Nanobody variants against a bacterial XRE family transcriptional regulator

The target is a bacterial transcriptional regulator of the XRE family.

Target sequence: MTVDYETSSGNVFADLGLDNADELFIRAQLGIQVFKIIRERNLTQKDAAELLGIKQPEVSAIMCGKFDRFSQERLIGFLNRLEQKVVIQVSPHLEGEPYQHVAIS

Starting nanobody, numbered sequentially rather than by an antibody scheme: EVQLVESGGGLVQPGRSLTLSCAASGFTVSFNAMGWYRQAPGKQRELVAAITSFMTPYADSVKGRFTISRDNAKNSIYLQMNSLRPEDTALYYCAAWEAGSNSYKEYWGQGTQVTVSS

This is the structural model for those sequences.
């Protein structure tokens, strides 16, 4: 059974009624990219910790999809340490889309 | 393709417990959120519990009785339902949300029936 998309805002945190849903959405998207790159490169948690400049328990949190302790600034920094360029683009808001999202190119 | 498969529903007496399971297959990345919704006959679908990257919301009606958990290695979530009441009777759906690079995807299972009655 598939829920009709007309009931979704395009932001799961908004759909769940969580405060600061736009901010959470950005952090989730950035965090999952960090997770994907670590996994795709087969980095050990030790090597990822050294590369990201953080401790292994924080890498473990990332690998479990827990981003509550990572600000957007920190996550962008992690992406930079993983040799990723982050570009911020501002454009007019169109009806039916979230105000903020991360696009991977 | 991504599939969500629920299991663990059934008929139980009030006060008893059930554990629902939801296994995700067909993809290689973690979800930003997974959770359980339920829909009783004639009622709107409502959130029961979700596990997200930041917090674990529960419906007020199930706090203290239900516990959601996740096994990241199996891409599975579980709902431990204790002290079941007749008003918990519903079709329980597993849902998952993936925030892709230029897309947002929402996945739903077919549901598993939970019936609480004497």
């Amino acid at each position: 059974m598939t829920v009709d998309y007309e009931t979704s805002s395009g932001n799961v945190f908004a759909d769940l009624g969580l405060d600061n849903a736009d901010e959470l959405f950005i952090r989730a998207q950035l965090g999952i990219q960090v997770f994907k790159i670590i996994r795709e490169r087969n980095l050990t948690q030790k090597d990822a910790a050294e590369l990201l400049g953080i401790k292994q328990p924080e890498v473990s949190a990332i690998m479990c999809g827990k981003f509550d302790r990572f600000s957007q600034e920190r996550l962008i920094g992690f992406l930079n340490r993983l040799e990723q360029k982050v570009v911020i683009q501002v454009s007019p808001h169109l009806e039916g889309e979230p105000y903020q999202h991360v696009a991977i190119s | 393709e991504v599939q969500l498969v629920e299991s663990g529903g059934g008929l139980v007496q009030p006060g008893r417990s059930l554990t629902l399971s939801c296994a995700a297959s067909g993809f290689t990345v973690s979800f930003n959120a997974m959770g359980w919704y339920r829909q009783a006959p004639g009622k709107q679908r409502e959130l029961v519990a979700a596990i997200t990257s930041f917090m674990t919301p529960y419906a007020d009606s199930v706090k203290g009785r239900f516990t959601i958990s996740r096994d990241n290695a199996k891409n599975s979530i579980y709902l431990q339902m204790n002290s079941l009441r007749p008003e918990d009777t519903a079709l329980y759906y597993c849902a998952a949300w993936e925030a892709g690079s230029n897309s947002y995807k929402e996945y739903w299972g077919q549901g598993t029936q939970v019936t609480v009655s004497s």

All structures and binding changes here are computed predictions, and none has been checked by measurement.

Design 1 carries F54R in CDR2. Its predicted affinity is severely compromised. In the starting nanobody, F54 lies against target F13, L24, R27, A28, F67 and D68, a largely hydrophobic pocket. With arginine there, no reliable bound structure emerges. A charged group is probably costly to bury among these side chains, especially beside target R27, even with the acidic D68 nearby.

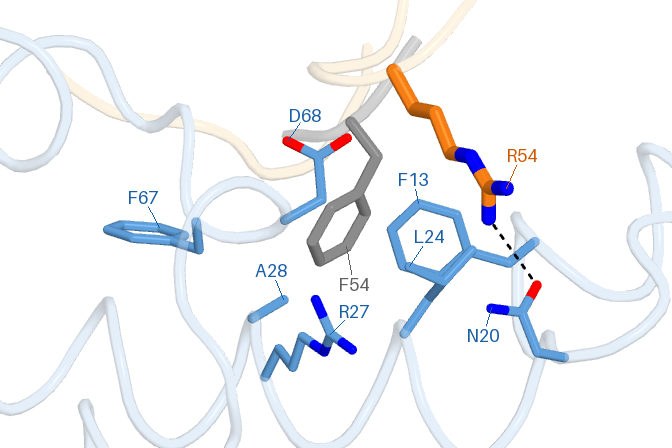
F54R, with the old side chain in gray, the new one in orange and target residues, including F13, L24, R27 and F67, in blue. Each close-up shows one of several predicted models, with close polar atoms joined by dashes; the text follows the consensus of the predictions, so the two can differ.

Design 2 combines F54K and M55I in CDR2. If tested, it is expected to come out far behind the starting nanobody. Originally F54 fills the pocket and M55 rests on target L18, but the variant cannot be placed with confidence. Lysine, like arginine, replaces an aromatic ring with a positive charge and is the likelier cause, although this pair does not separate the two mutations.

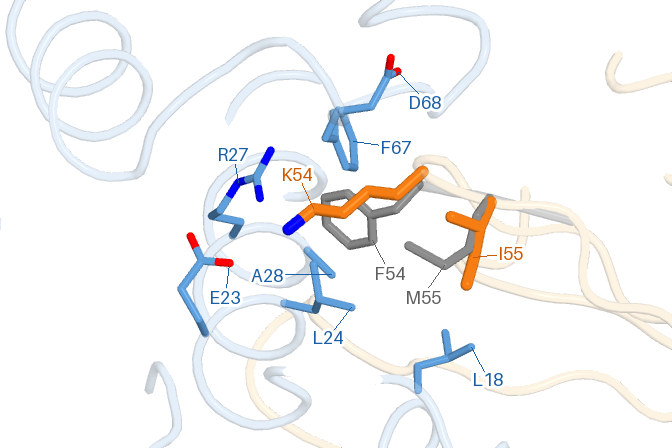
F54K and M55I laid onto the earlier pose, near target L18, L24, R27 and F67.

Design 3 pairs S30G in CDR1 with S53G in CDR2. This variant is predicted to lose affinity for the target. S30 has no lasting contact, whereas S53 hydrogen bonds to the backbone of target G65, pairs its own backbone with that of target F67, and also leans on that residue. The new binding geometry is uncertain. Glycine removes the hydroxyl and loosens the chain, which could unsettle the bonds at position 53, though S30G may contribute.

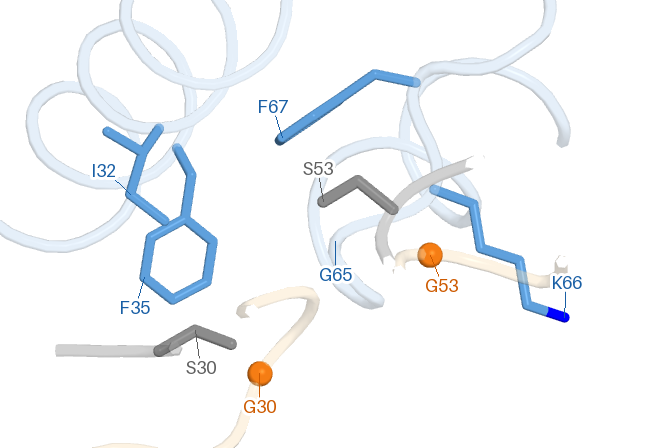
S53G and S30G laid onto the earlier pose, with target I32, F35, G65, K66 and F67.

Design 4 introduces F54Y together with Y104D in CDR3. Basically, the pair pushes predicted binding sharply downward. Before the change, Y104 lies on target G10 and V12 and hydrogen bonds to the V12 backbone. Afterward there is no dependable model of the complex. Either mutation could be harmful: tyrosine brings a hydroxyl into the mostly nonpolar pocket around position 54, and aspartate swaps a broad ring for a short, charged side chain.

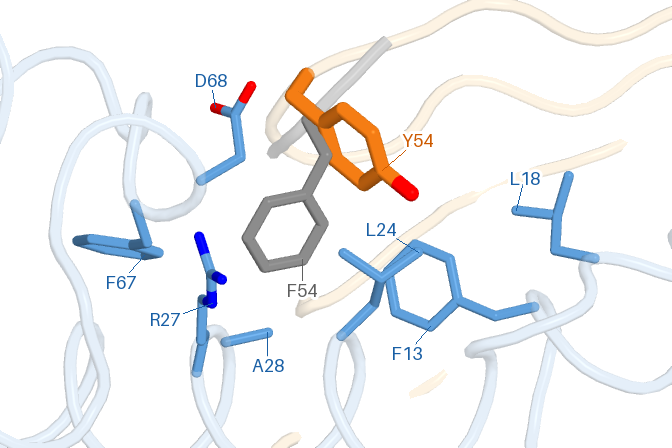
F54Y among target F13, L24, R27, A28 and F67.

Design 5 has T52G in CDR2 and S101A in CDR3. The model suggests that they leave affinity much lower than before. T52 sits against target F13, while S101 only grazes target V102, A103 and I104. The variant finds no convincing placement. Losing the threonine contact and making CDR2 more flexible is a plausible explanation, but neither mutation is examined alone.

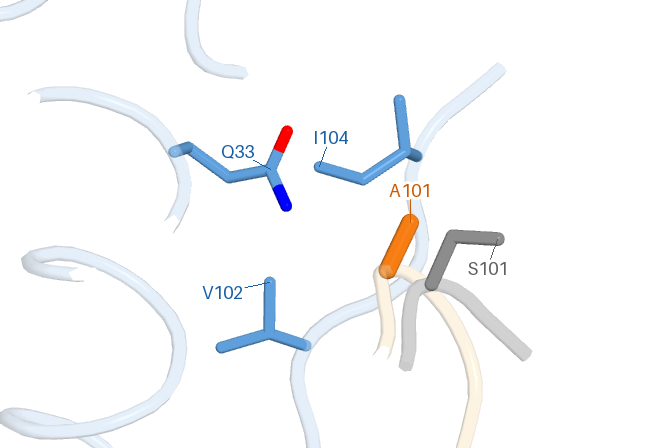
S101A beside target Q33, V102 and I104.

Design 6 carries M55I alone. Its modelled interaction keeps about the strength of the starting nanobody. Isoleucine touches target L18 as methionine does. Elsewhere, binder A33 meets target V12 and binder S53 adds a backbone hydrogen bond with target D68, without a clear net benefit. Position 55 seems to accept either hydrophobic side chain, which points to F54K as the problem in design 2. M55I is not kept.

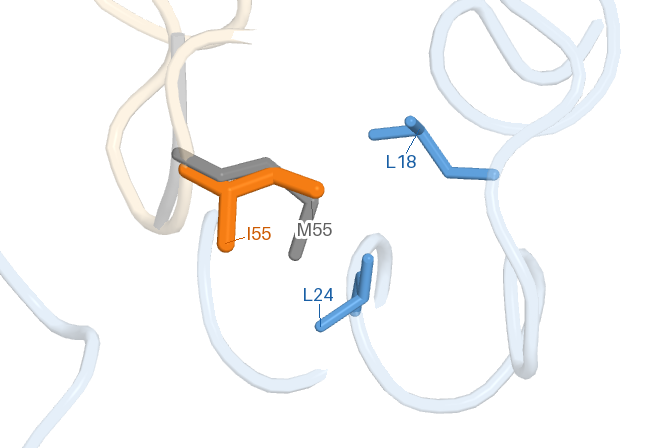
M55I next to target L18 and L24.

Design 7 makes P57G in CDR2. Predicted affinity is heavily compromised. The proline ring contacts target L18, and with glycine the bound arrangement is unresolved. Proline both offers a nonpolar surface and restricts the backbone, so the loss may reflect missing contact, a looser loop, or both.

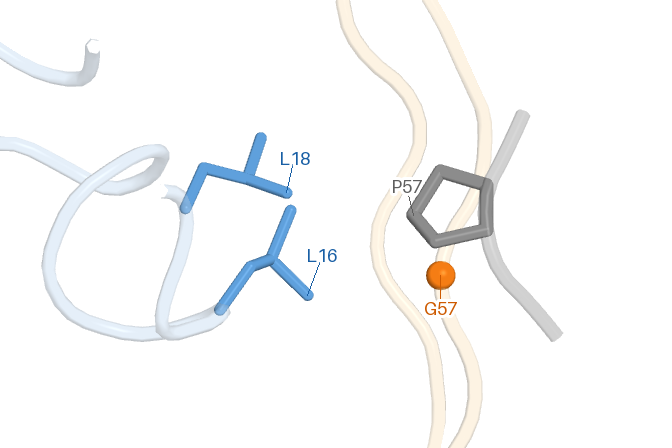
P57G near target L16 and L18.

Design 8 combines P57Y and S101V. In a test, it is predicted to fall far behind the starting nanobody, still the best design so far. No trustworthy structure shows what replaces the contact between P57 and target L18. Tyrosine offers ample surface but, like glycine, lacks proline's backbone constraint. That may be what matters, although valine at position 101 could also disturb CDR3.

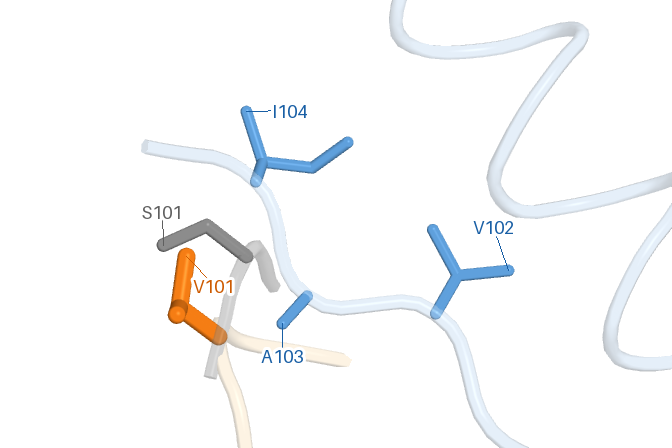
S101V alongside target V102, A103 and I104.

Design 9 carries E106L in CDR3. This variant is predicted to gain a great deal of affinity. E106 holds a negative charge close to the negative target D15, whereas leucine is neutral and settles against target S8. Binder W97 now hydrogen bonds to D15, the backbone of binder G100 bonds to target Q29, and binder A33 contacts target V12. Relief of the repulsion probably lets CDR3 seat more closely. This becomes the best design so far, and E106L is carried forward.

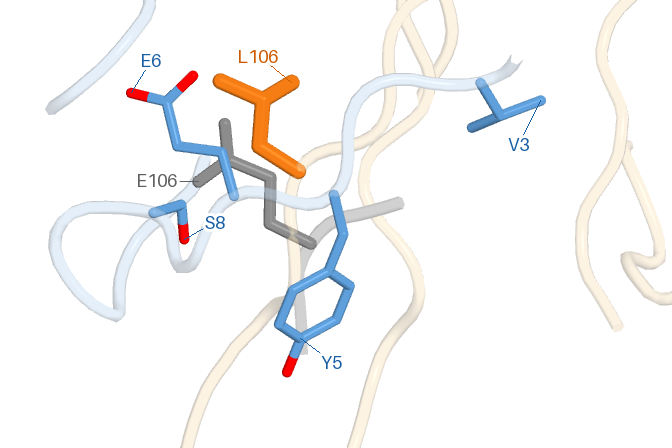
E106L with target V3, Y5, E6 and S8.

Design 10 adds Y107N in CDR3. Basically, computed binding goes neither up nor down. Y107 touches target V3 in the best design so far, and asparagine makes no persistent contact. This contact near the target's N terminus therefore seems to contribute little. The mutation is not kept.

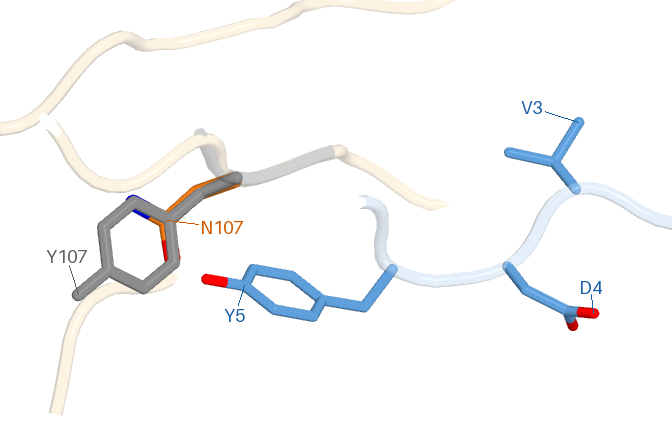
Y107N near target V3, D4 and Y5.

Design 11 adds Y104L and Y107D to the E106L design. The model puts affinity far lower than before. Y104 spreads across target G10, N11, V12 and F25, while leucine makes only a backbone hydrogen bond with target S8. D107 gives up the contact with target V3. The nanobody shifts, and binder N102 and S103 lose their respective contacts with target A103 and G10. Since position 107 tolerates asparagine, losing the ring at 104 is the likelier cause, but the new negative charge could also hurt.

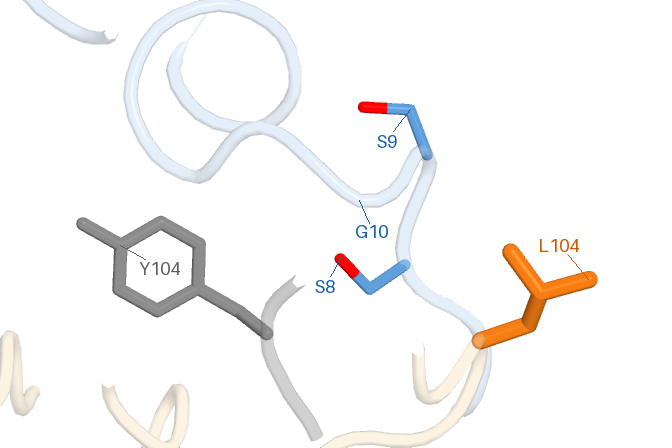
Y104L near target S8, S9 and G10, with the old binder laid onto the new pose.

Design 12 tries T52W with Y107H. Its predicted interaction loses much of the strength of the best design so far. The original residues contact target F13 and V3, respectively, and their replacements cannot be located reliably on the target. Tryptophan may be too large for the space beside F13. Together with design 5, this hints that position 52 suits a compact side chain, though both designs carry a second mutation.

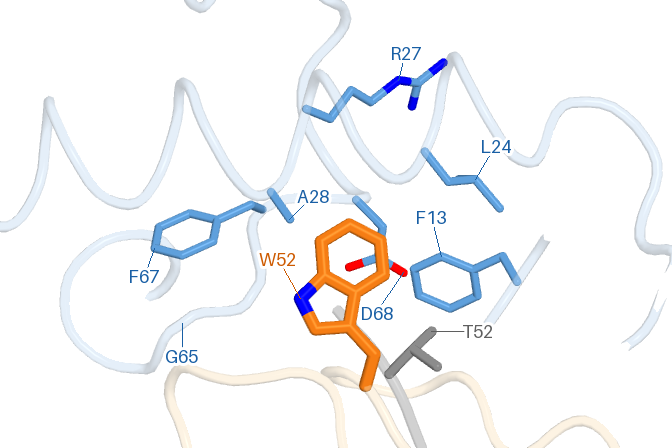
T52W with target F13, L24, G65 and F67.

Design 13 combines F54I and P57S. Affinity is predicted to be greatly compromised. Isoleucine still reaches target F13, L24, R27, A28 and F67 but no longer D68, and serine loses proline's contact with target L18. The hydrogen bond from binder S53 to the target G65 backbone disappears, and binder R70 bonds there instead. Isoleucine may fill the pocket less fully, but design 7 shows that replacing the proline can be very costly by itself.

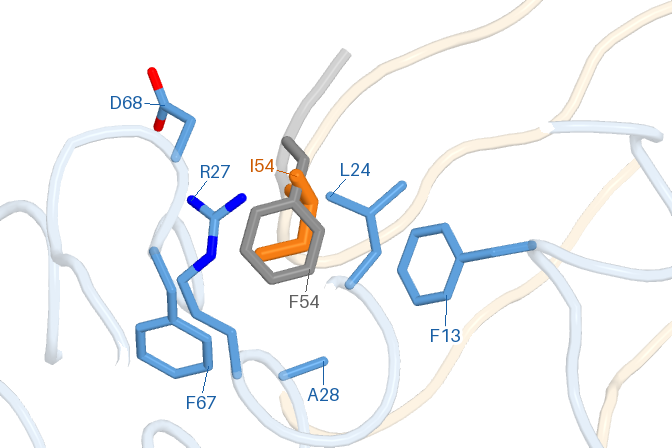
F54I among target F13, L24, R27, A28, F67 and D68.

Design 14 brings in F31W in CDR1 and S103E in CDR3. If tested, it is expected to come out ahead of the best design so far. F31 contacts target F35 and G65, whereas tryptophan lies along the helical residues I32, F35 and K36. E103 keeps serine's contact with target G10, and the backbone of binder N102 gains a hydrogen bond to target H101. The larger ring plausibly covers the helix better, including the nonpolar stem of K36, but its effect cannot be separated from that of S103E. Both mutations join E106L in the best design so far.

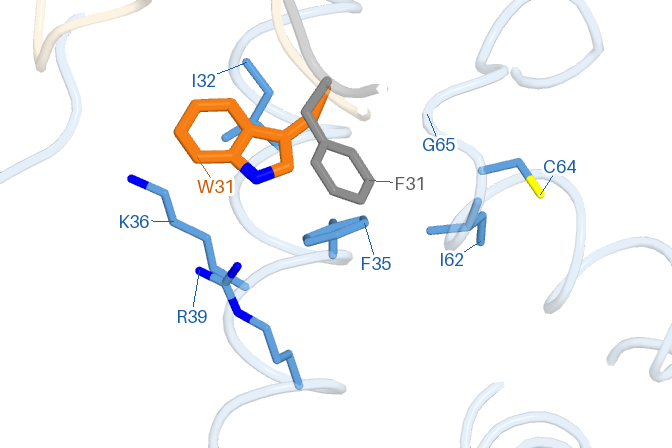
F31W beside target I32, F35, K36 and G65.

Design 15 adds V29F in CDR1. The variant is predicted to lose much of its affinity. Neither valine nor phenylalanine makes steady contact with the target. Even so, hydrogen bonds vanish between binder R70 and target C64, binder G100 and target Q29, and binder N102 and target H101, with N102 bonding to the target I104 backbone instead. Direct contacts do not explain the loss. The bulkier residue may disturb the nanobody's own packing and move its loops, and V29 is retained.

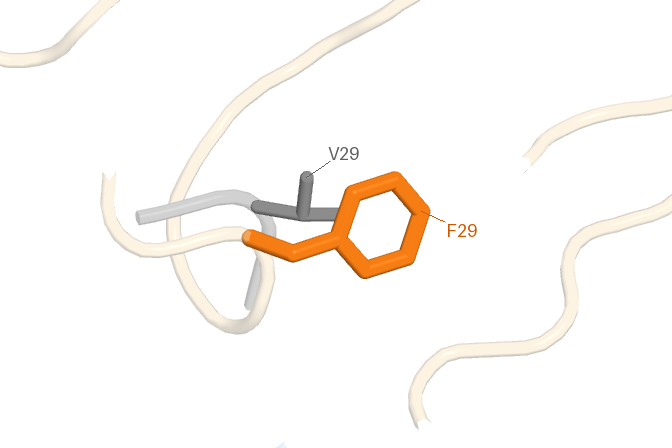
V29F, with no target residue close enough to be drawn.

Design 16 combines W31T and Y104R. Basically, these push predicted binding downward. Threonine touches target F35 and G65 but leaves I32 and K36. Arginine lies against target G10 and F25, without tyrosine's contacts to V12 and F13 or its backbone bond with G10. Binder S53, G100 and S101 also lose hydrogen bonds to target D68, Q29 and I104, respectively. Both mutations take an aromatic ring off a hydrophobic surface, so either could be responsible, and neither is kept.

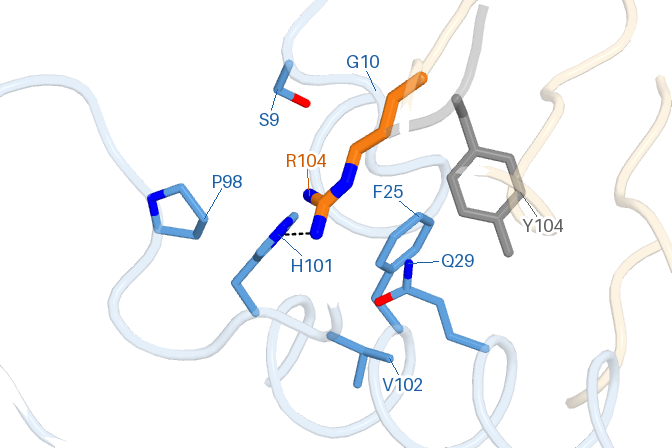
Y104R near target G10, F25, Q29 and H101.

The best design overall is design 14, with F31W, S103E and E106L. It is predicted to bind far better than the starting nanobody, and its interface is modelled with moderate confidence.

Final sequence: EVQLVESGGGLVQPGRSLTLSCAASGFTVSWNAMGWYRQAPGKQRELVAAITSFMTPYADSVKGRFTISRDNAKNSIYLQMNSLRPEDTALYYCAAWEAGSNEYKLYWGQGTQVTVSS

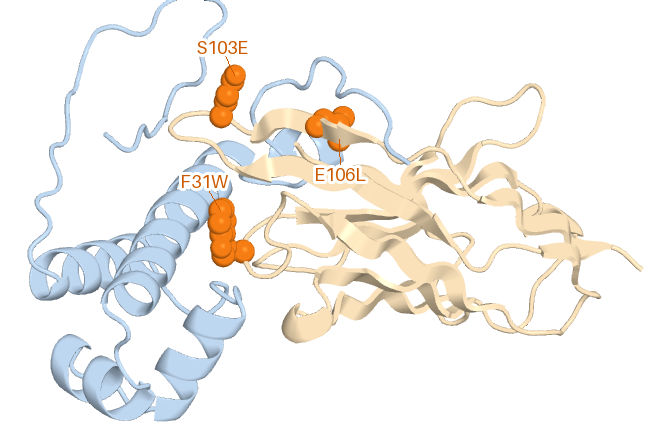
The whole final complex, with the target in pale blue, the binder in pale orange and the side chains of W31, E103 and L106 as orange spheres.

Against this target, the predictions favor aromatic and nonpolar side chains supported by backbone hydrogen bonds. In CDR2, they favor phenylalanine at 54 in the pocket around target F13, L24, A28 and F67, a compact threonine at 52, serine at 53 along the backbone of target G65 to D68, and proline at 57 on target L18. Position 55 accepts methionine or isoleucine. In CDR3, they favor tyrosine at 104 over target V12, F13 and F25, and a neutral leucine at 106, with binder W97 hydrogen bonding to target D15. Position 107 can do without its ring. Tryptophan at 31 on the target helix is favored in combination with glutamate at 103.

The predictions argue against a negative charge near target D15, a positive charge at binder position 54, glycine at 57 and a bulky ring at 29. With less certainty, because the evidence comes from paired mutations, they also disfavor glycine at 52 or 53, tryptophan at 52, and replacing the tyrosine at 104.